# Designing a minibinder against GrdX

Target, GrdX protein from Lactobacillales (possibly a single domain): MKIITNNPLVAKEIDNIPIDFIEGSYRDVLLKAHRDIVENSYALLTHPLSGSIKPNETVYKSIIVAPQKSHSVDMESLVIVEKAIDVYDHFQEMRKTPDWNERILEDFAVVDFHIIQGAISQIQVPPRYL

Starting design, a 69-residue minibinder: MESIIEALFEYMKEAFDGVRNERDVDRLEKAIDQLRREERSEPGPEVLERLFRIFLPILEEMRESFRSQ

Predicted starting complex, target first:
């Protein structure tokens, strides 16, 4: 599996999972995930809108994807990522991403980092059913 | 720990989805401020404070959006 992210904190602090770092917007992260699903038979392990209150306000986004054994497109992942891009674009048309100050940008980066760490833990360590 | 953070985030996402006007912004802001006061009185993860810190600017952007209509 790999992490597709524009979050420099994720790229810096996570060293045990391949990072596909995107120098770009949240939309650029979504487009890379879409490309990997369509062209490289990846499947989503996390939801592309998770960790977003409103997509137009969120600056940093991390998505976990994994290669499939099949060379066919995972249609569930495709529907999810295409819908996420549509939702993102709808919110961006209503209101552009605010020009957040550096403190708020740091808070977004830290929150995204903790969310993706939680997702990694759930994927790599199976839940204990008691 | 991380499941608690995700649960709070999902709860707040639903709360933000319910904001339709300035009155809703005011109500959610008061609820967030109350939660922040309660978290400050007990030991808790520092990330929860960061979550509350991003919720309030997001609400302020929503308030400004309603006022520009």
């Amino acid at each position: 599996m790999k992490i597709i992210t524009n979050n420099p904190l994720v790229a810096k602090e996570i060293d045990n999972i391949p990072i596909d770092f995107i120098e770009g917007s949240y939309r650029d992260v979504l487009l890379k995930a879409h490309r990997d699903i369509v062209e490289n038979s990846y499947a989503l392990l996390t939801h592309p809108l998770s960790g977003s209150i409103k997509p137009n306000e969120t600056v940093y986004k991390s998505i976990i994807v994994a290669p499939q054994k099949s060379h066919s497109v995972d249609m569930e992942s495709l529907v999810i990522v295409e819908k996420a891009i549509d939702v993102y674009d709808h919110f961006q048309e209503m209101r552009k991403t605010p020009d957040w100050n550096e403190r708020i940008l740091e808070d977004f980066a830290v929150v995204d980092f903790h969310i993706i760490q939680g997702a990694i833990s759930q994927i790599q360590v199976p839940p204990r059913y008691l | 720990m991380e499941s608690i953070i995700e649960a709070l985030f999902e709860y707040m996402k639903e709360a933000f989805d319910g904001v339709r006007n300035e009155r809703d912004v005011d109500r959610l802001e008061k609820a967030i401020d109350q939660l922040r006061r309660e978290e400050r009185s007990e030991p808790g993860p520092e990330v929860l404070e960061r979550l509350f810190r991003i919720f309030l600017p997001i609400l302020e952007e929503m308030r400004e959006s309603f006022r520009s209509q």

The site on the target comprises helical residues E57, R103, I104, E106, D107, F108, V110, V111, H114, I115 and Q122, and loop residues L49, G51, S52, I53, K54, R95, P98 and W100. All structures and binding effects described here are computed, and however plausible they look, none has been measured.

Each variant is built on the current lead, the best design up to that point, and compared with it. Substitutions always refer to the binder.

## The N-terminus and helix 3

The first variant combines E2D, in the N-terminal loop, with E61Y, in helix 3. The starting design has no reliable placement on the target, so neither glutamate has a known partner. If these substitutions are made, binding is likely to be poorer. The variant also fails to settle into a position, leaving no contacts to explain the result, and the starting design remains the lead.

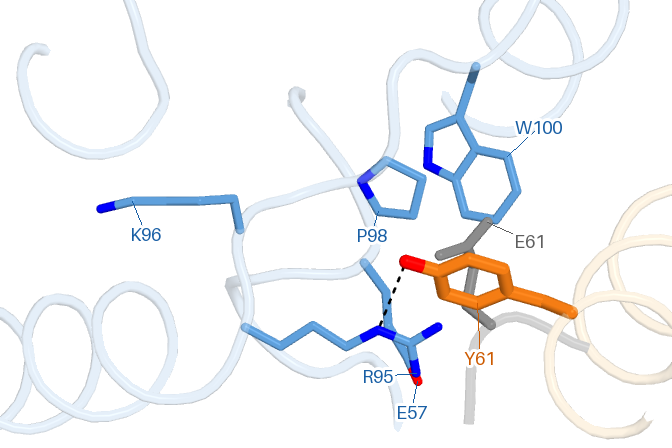
E61Y near target E57, R95, P98 and W100, with the old side chain in gray, the new one in orange and target residues in blue, as in all close-ups. Here and below, any dashes link polar atoms that lie close in one sampled model; the discussion ignores those that don't recur across predictions.

E6D shortens an acidic side chain in helix 1, and L51A trims a leucine in helix 3, again without known partners. In our computational screen, the pair is predicted to strengthen binding, and it becomes the current lead. The binder now has a defined position, with D6 grazing target I115 and A51 grazing target V111. Smaller side chains may let the helices sit closer to this nonpolar patch, though either substitution could be responsible.

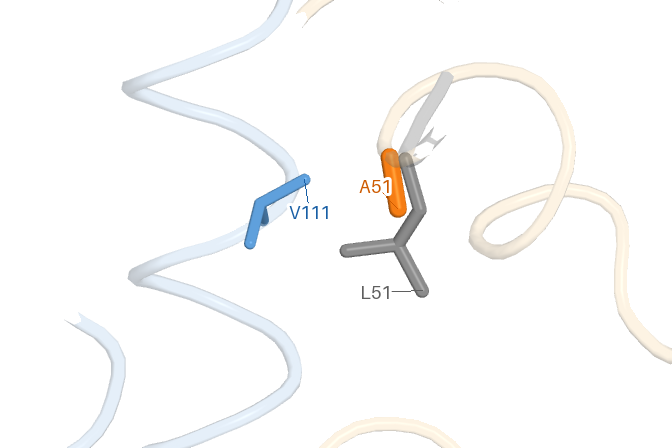
L51A beside target V111.

S3A changes a loop serine with no lasting target contact, while F55I replaces a helix 3 phenylalanine that rests on target I53. What the pair produces is much weaker predicted binding, and it is dropped. The binder no longer docks reliably. F55I is the likelier cause, since a shorter, β-branched side chain may not cover I53 as the ring does.

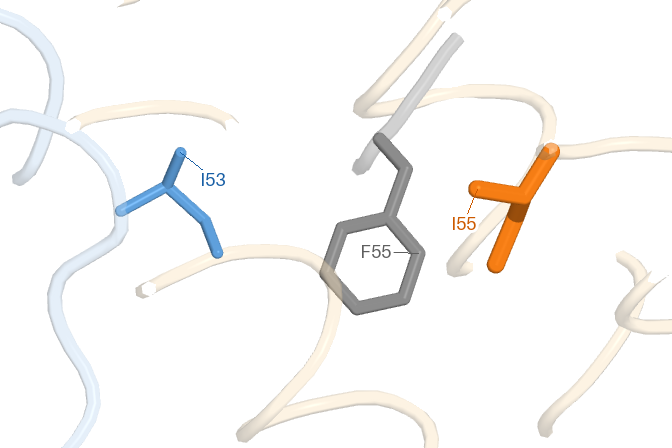
F55I and target I53, with the variant laid onto the earlier design's pose.

I54L and E64K both lie in helix 3, where I54 nestles against target D107, F108 and V111, and E64 just reaches target R95. If both are made, binding is likely to be poorer, so the lead stays. Again there is no dependable placement. Leucine's different branching may fit the patch less well, or lysine may be repelled by R95.

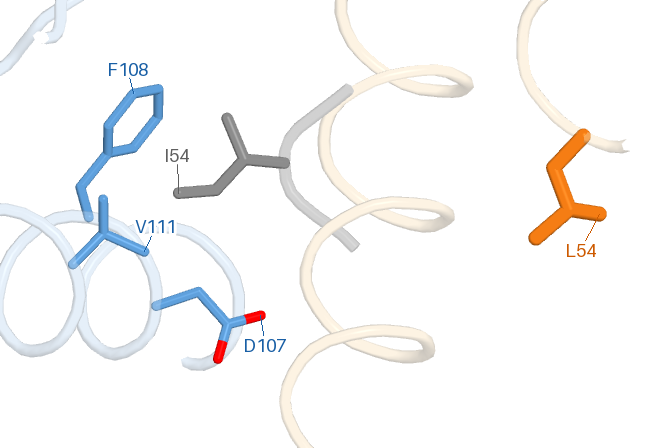
I54L with target D107, F108 and V111, the variant laid onto the earlier design's pose.

I4L alters a helix 1 residue that makes no regular contact with the target. The computation predicts stronger binding, and the substitution is carried forward. L4 stays off the interface too, so contacts do not explain the gain. Leucine's greater preference for helices may help the binder hold its shape.

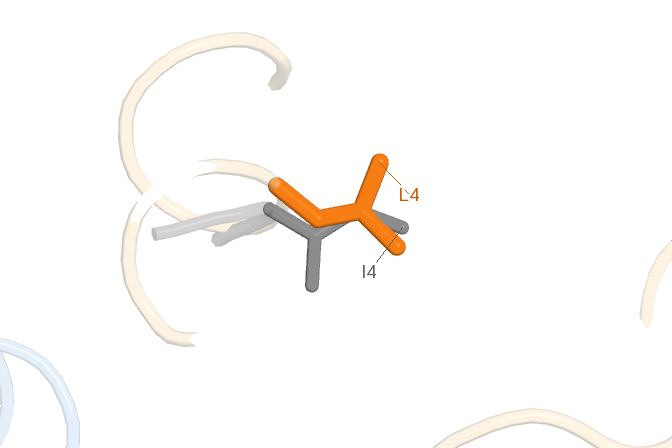
I4L, with no target residue close enough to be drawn.

## The surface around target K54, R95 and W100

P57A and M62Y come together in helix 3. Binder P57 lies against target W100 and I104, and M62 against target K54. What they produce is tighter predicted binding, and this variant becomes the lead. A57 keeps the proline's partners, Y62 leans on target R95, and binder E61 loses its salt bridge to that arginine. Alanine restores a backbone NH that proline lacks and may regularize the helix, but the tyrosine could contribute as well.

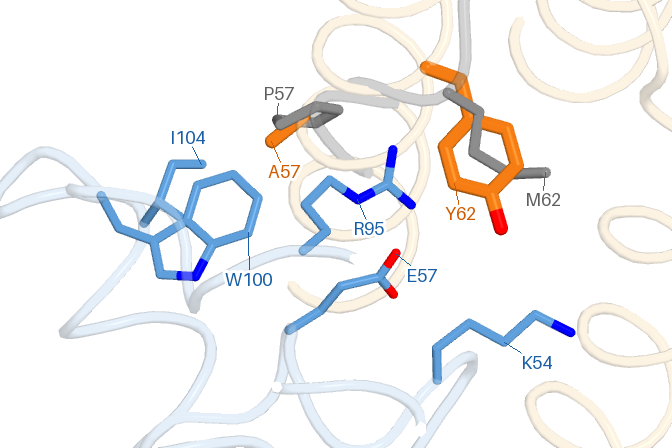
P57A and M62Y among target K54, E57, R95, W100 and I104.

The next variant carries K30R, Y62W and S65E. K30, in helix 2, has no steady partner on the target, while Y62 lies on target R95 and S65 brushes it. If all three are made, binding is likely to be better, and they are kept. W62 packs against target K54 and forms a hydrogen bond with target E57. E65 only skims R95, R30 remains off the interface, and binder F9 loses contact with target I53.

Tryptophan plausibly suits this spot because its broad ring can lie along the lysine's hydrocarbon stem while its NH donates to the glutamate. Its share of the gain is not isolated, however.

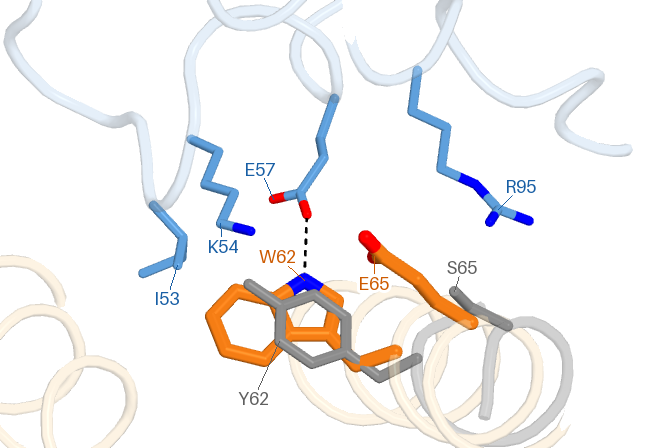
Y62W and S65E near target I53, K54, E57 and R95.

D24E lengthens a helix 2 residue with no consistent target contact, and W62F replaces the tryptophan that engages target K54 and E57. In the screen, the pair is predicted to weaken binding greatly, and it is discarded. No reliable docking remains. Phenylalanine is smaller and has no side-chain hydrogen-bond donor, which may account for the loss, although D24E cannot be excluded.

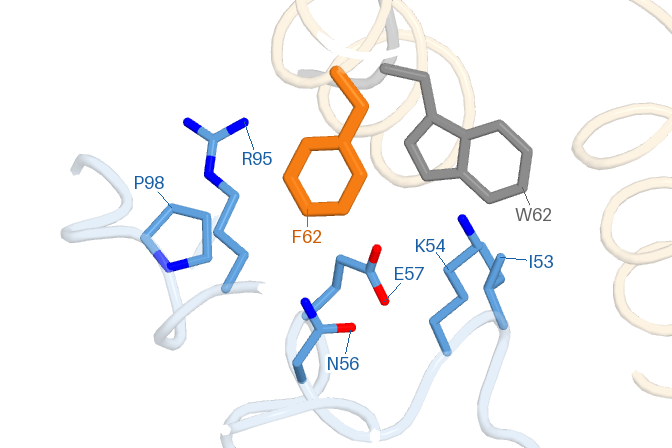
W62F with target I53, K54, E57 and R95.

R53D reverses the charge of a helix 3 arginine that forms a salt bridge with target D107. It comes with A57I, at the alanine touching target W100 and I104. What this combination produces is far weaker predicted binding, so the lead is unchanged. D53 pairs with target R103 but sits close to the like-charged D107. I57 keeps the same neighbors, and binder R50 gains contact with target E106. Repulsion from D107 may outweigh the new salt bridge, and a β-branched residue may also sit poorly in this helix.

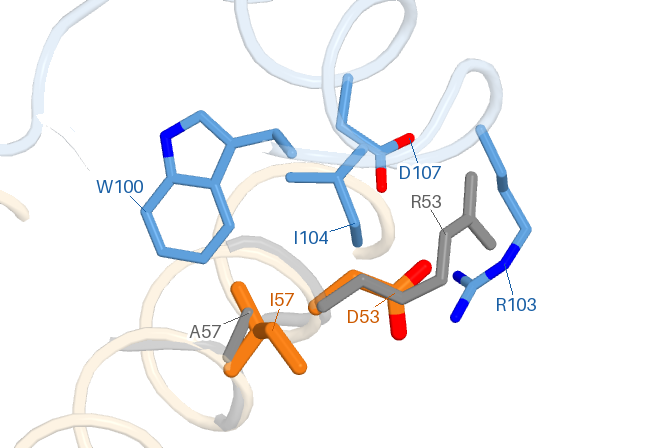
A57I and R53D facing target W100, R103, I104 and D107.

## Contacts around the target's G51–I53 loop

F9D replaces a helix 1 ring that spans target G51, S52, V111 and I115. If it is made, binding is likely to be much poorer, and it is not kept. D9 touches only G51, and binder I58 loses its contact with target I53. The short, polar side chain apparently cannot bridge the target's loop and helix.

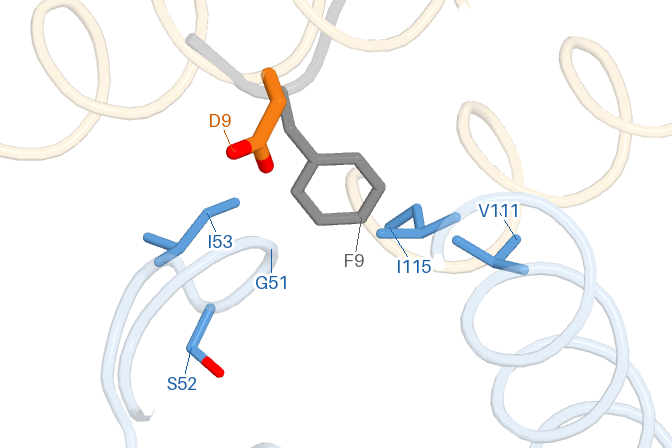
F9D among target G51, S52, I53, V111 and I115.

F16E, farther along helix 1, replaces a ring lying on target I53. The screen predicts a large drop in binding, so F16 stays. E16 instead touches target K54 and F91. Binder K13 loses contact with target I53, while binder E65 settles against target R95. These new contacts seem a poor exchange for nonpolar cover over I53.

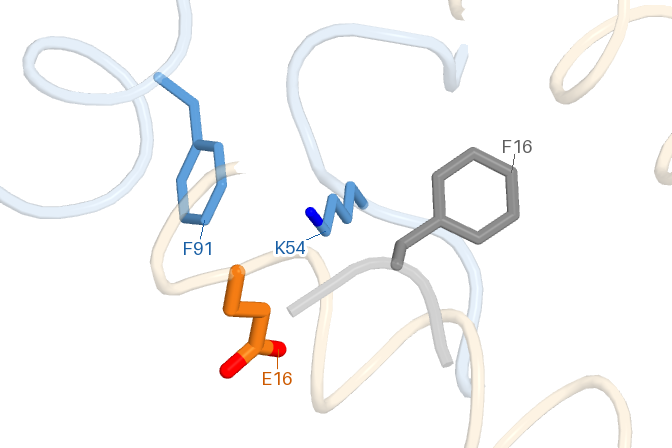
F16E with target K54 and F91, the old binder laid onto the new pose.

D6S is paired with I58E. D6 lightly touches target I115, while I58, in helix 3, packs against target I53, E57 and W100. What the pair produces is much weaker predicted binding, and it is set aside. Both new residues keep the old neighbors, but E58 puts a negative charge beside target E57. Binder F9 takes up contact with target I53 as K13 loses it, and binder R53 gains contact with target R103. The likely problem is a carboxylate in largely nonpolar surroundings next to another acid, though D6S is not tested separately.

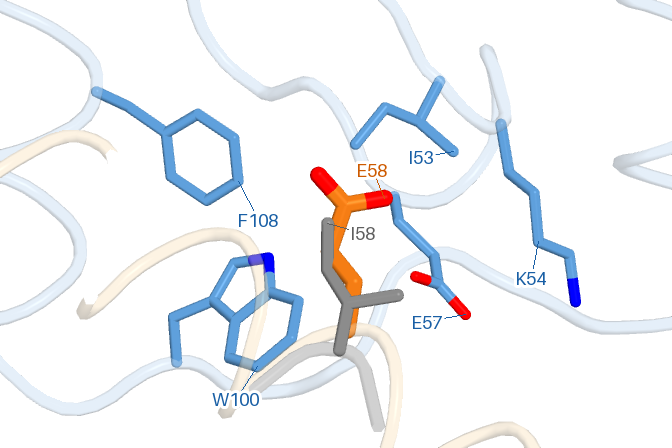
I58E surrounded by target I53, K54, E57, W100 and F108.

F9N puts an uncharged amide in place of the ring that reaches target G51, S52, V111 and I115. If this is done, binding is likely to be far poorer, and the lead retains F9. Like aspartate, asparagine reaches only G51. Since the neutral side chain also fares badly, lost size and nonpolar surface explain both results better than charge does.

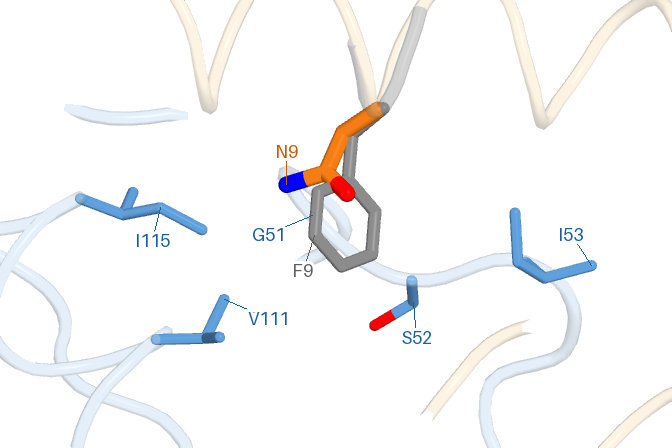
F9N among target G51, S52, I53, V111 and I115.

## The binder's periphery and the edge near target K54

P43G changes a proline in the loop before helix 3, with no sustained target contact. In the screen, it is predicted to strengthen binding, and it joins the lead. G43 makes no steady contact either, so the interface offers no direct explanation. A more flexible loop might let the helices settle more favorably.

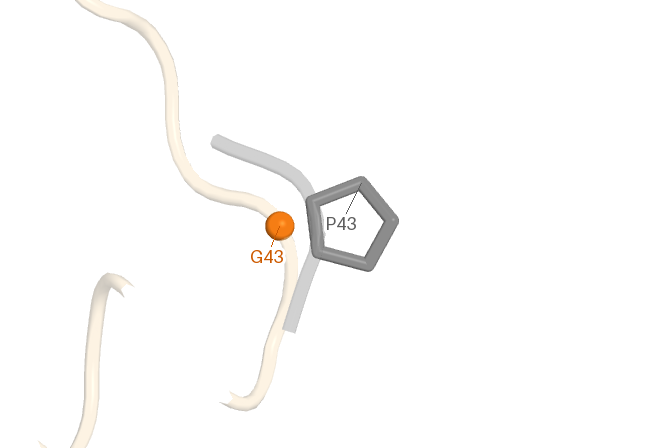
P43G, with no target residue close enough to be drawn.

M12G, F16E and W62Y are made together. In helix 1, M12 grazes target I53 and F16 rests on it, while W62 engages target K54 and E57. What the three produce is weaker predicted binding, and none is kept. G12 has no steady contact, E16 lies on target K54 close to the like-charged target E57, and Y62 moves to target R95.

The wider interface shifts too. Binder M1, F9 and K13 gain contacts with target H114, I53 and K54, respectively, while binder I5 leaves target V111 and F55 leaves target I53. Reduced cover over I53 probably contributes. The loss is milder than with F16E alone, made on the previous lead, and the contacts do not show why.

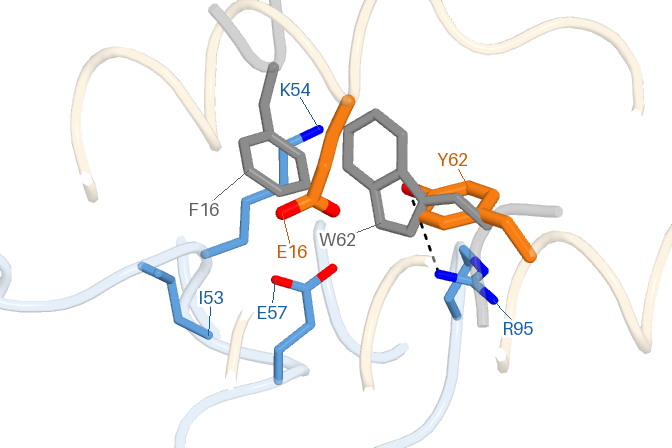
W62Y and F16E near target I53, K54, E57 and R95.

S41A changes a helix 2 serine with no regular target partner. If it is made, binding is likely to be comparable, and the lead keeps its serine. A41 also stays off the interface, which fits the lack of effect.

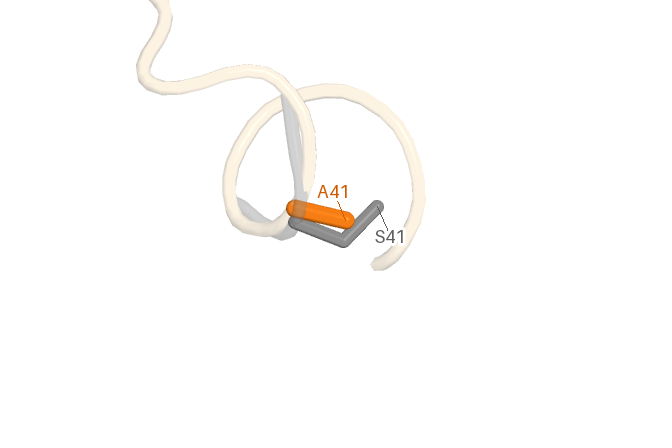
S41A, with no target residue close enough to be drawn.

W62Y is now combined with F66I in helix 3. W62 lies on target K54 and hydrogen-bonds to target E57, whereas F66 has no stable target contact. The screen predicts weaker binding, and the lead stands. Y62 forms a hydrogen bond with K54 but loses the packing against it and the bond to E57, while I66 stays clear of the target. Tyrosine seems to replace tryptophan only partly, though F66I might also disturb the binder's own packing.

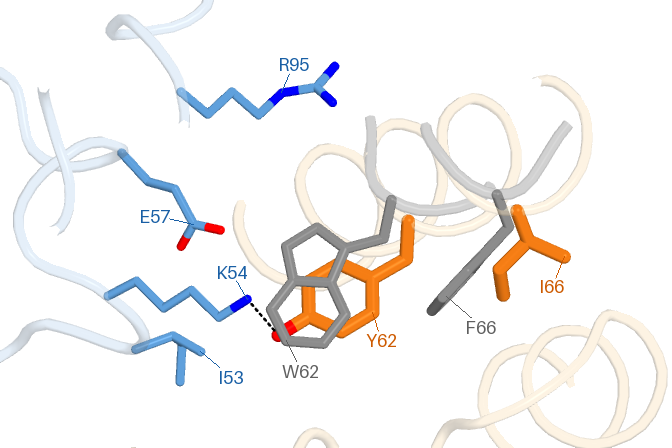
W62Y and F66I near target I53, K54, E57 and R95.

## What GrdX wants from a binder

The best design overall is the P43G variant, which carries I4L, E6D, K30R, P43G, L51A, P57A, M62W and S65E relative to the start. It is predicted to bind far better than the starting design, with a confidently modelled interface.

Final design: MESLIDALFEYMKEAFDGVRNERDVDRLERAIDQLRREERSEGGPEVLERAFRIFLAILEEWREEFRSQ

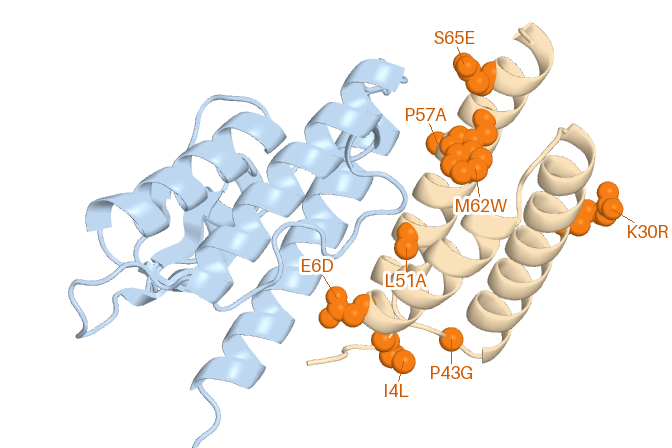
The final complex, with the target in pale blue, the binder in pale orange and side chains that differ from the start as orange spheres.

The predictions favor a nonpolar interface built from binder helices 1 and 3. The firmest evidence, from single substitutions, supports large hydrophobic side chains at binder F9, against target G51, S52 and V111, and at F16, against target I53. Binder K13, F55 and I58 also cover I53, while I5, V47 and I54 gather around target V111.

Evidence from combined substitutions favors keeping F55, I54 and I58, with small residues at binder positions 51 and 57. Tryptophan appears best among the residues tried at binder position 62, where it both packs on target K54 and hydrogen-bonds to target E57. Binder R50 and R53 supply positive charge opposite target D107, and binder E61 rests on target P98 and W100 with a backbone hydrogen bond to target R95.

The predictions argue against small polar residues at binder position 9, glutamate at 16 or 58, and an acid facing target D107. Positions off the interface also deserve attention, since I4L and P43G each improve predicted binding without steadily touching the target.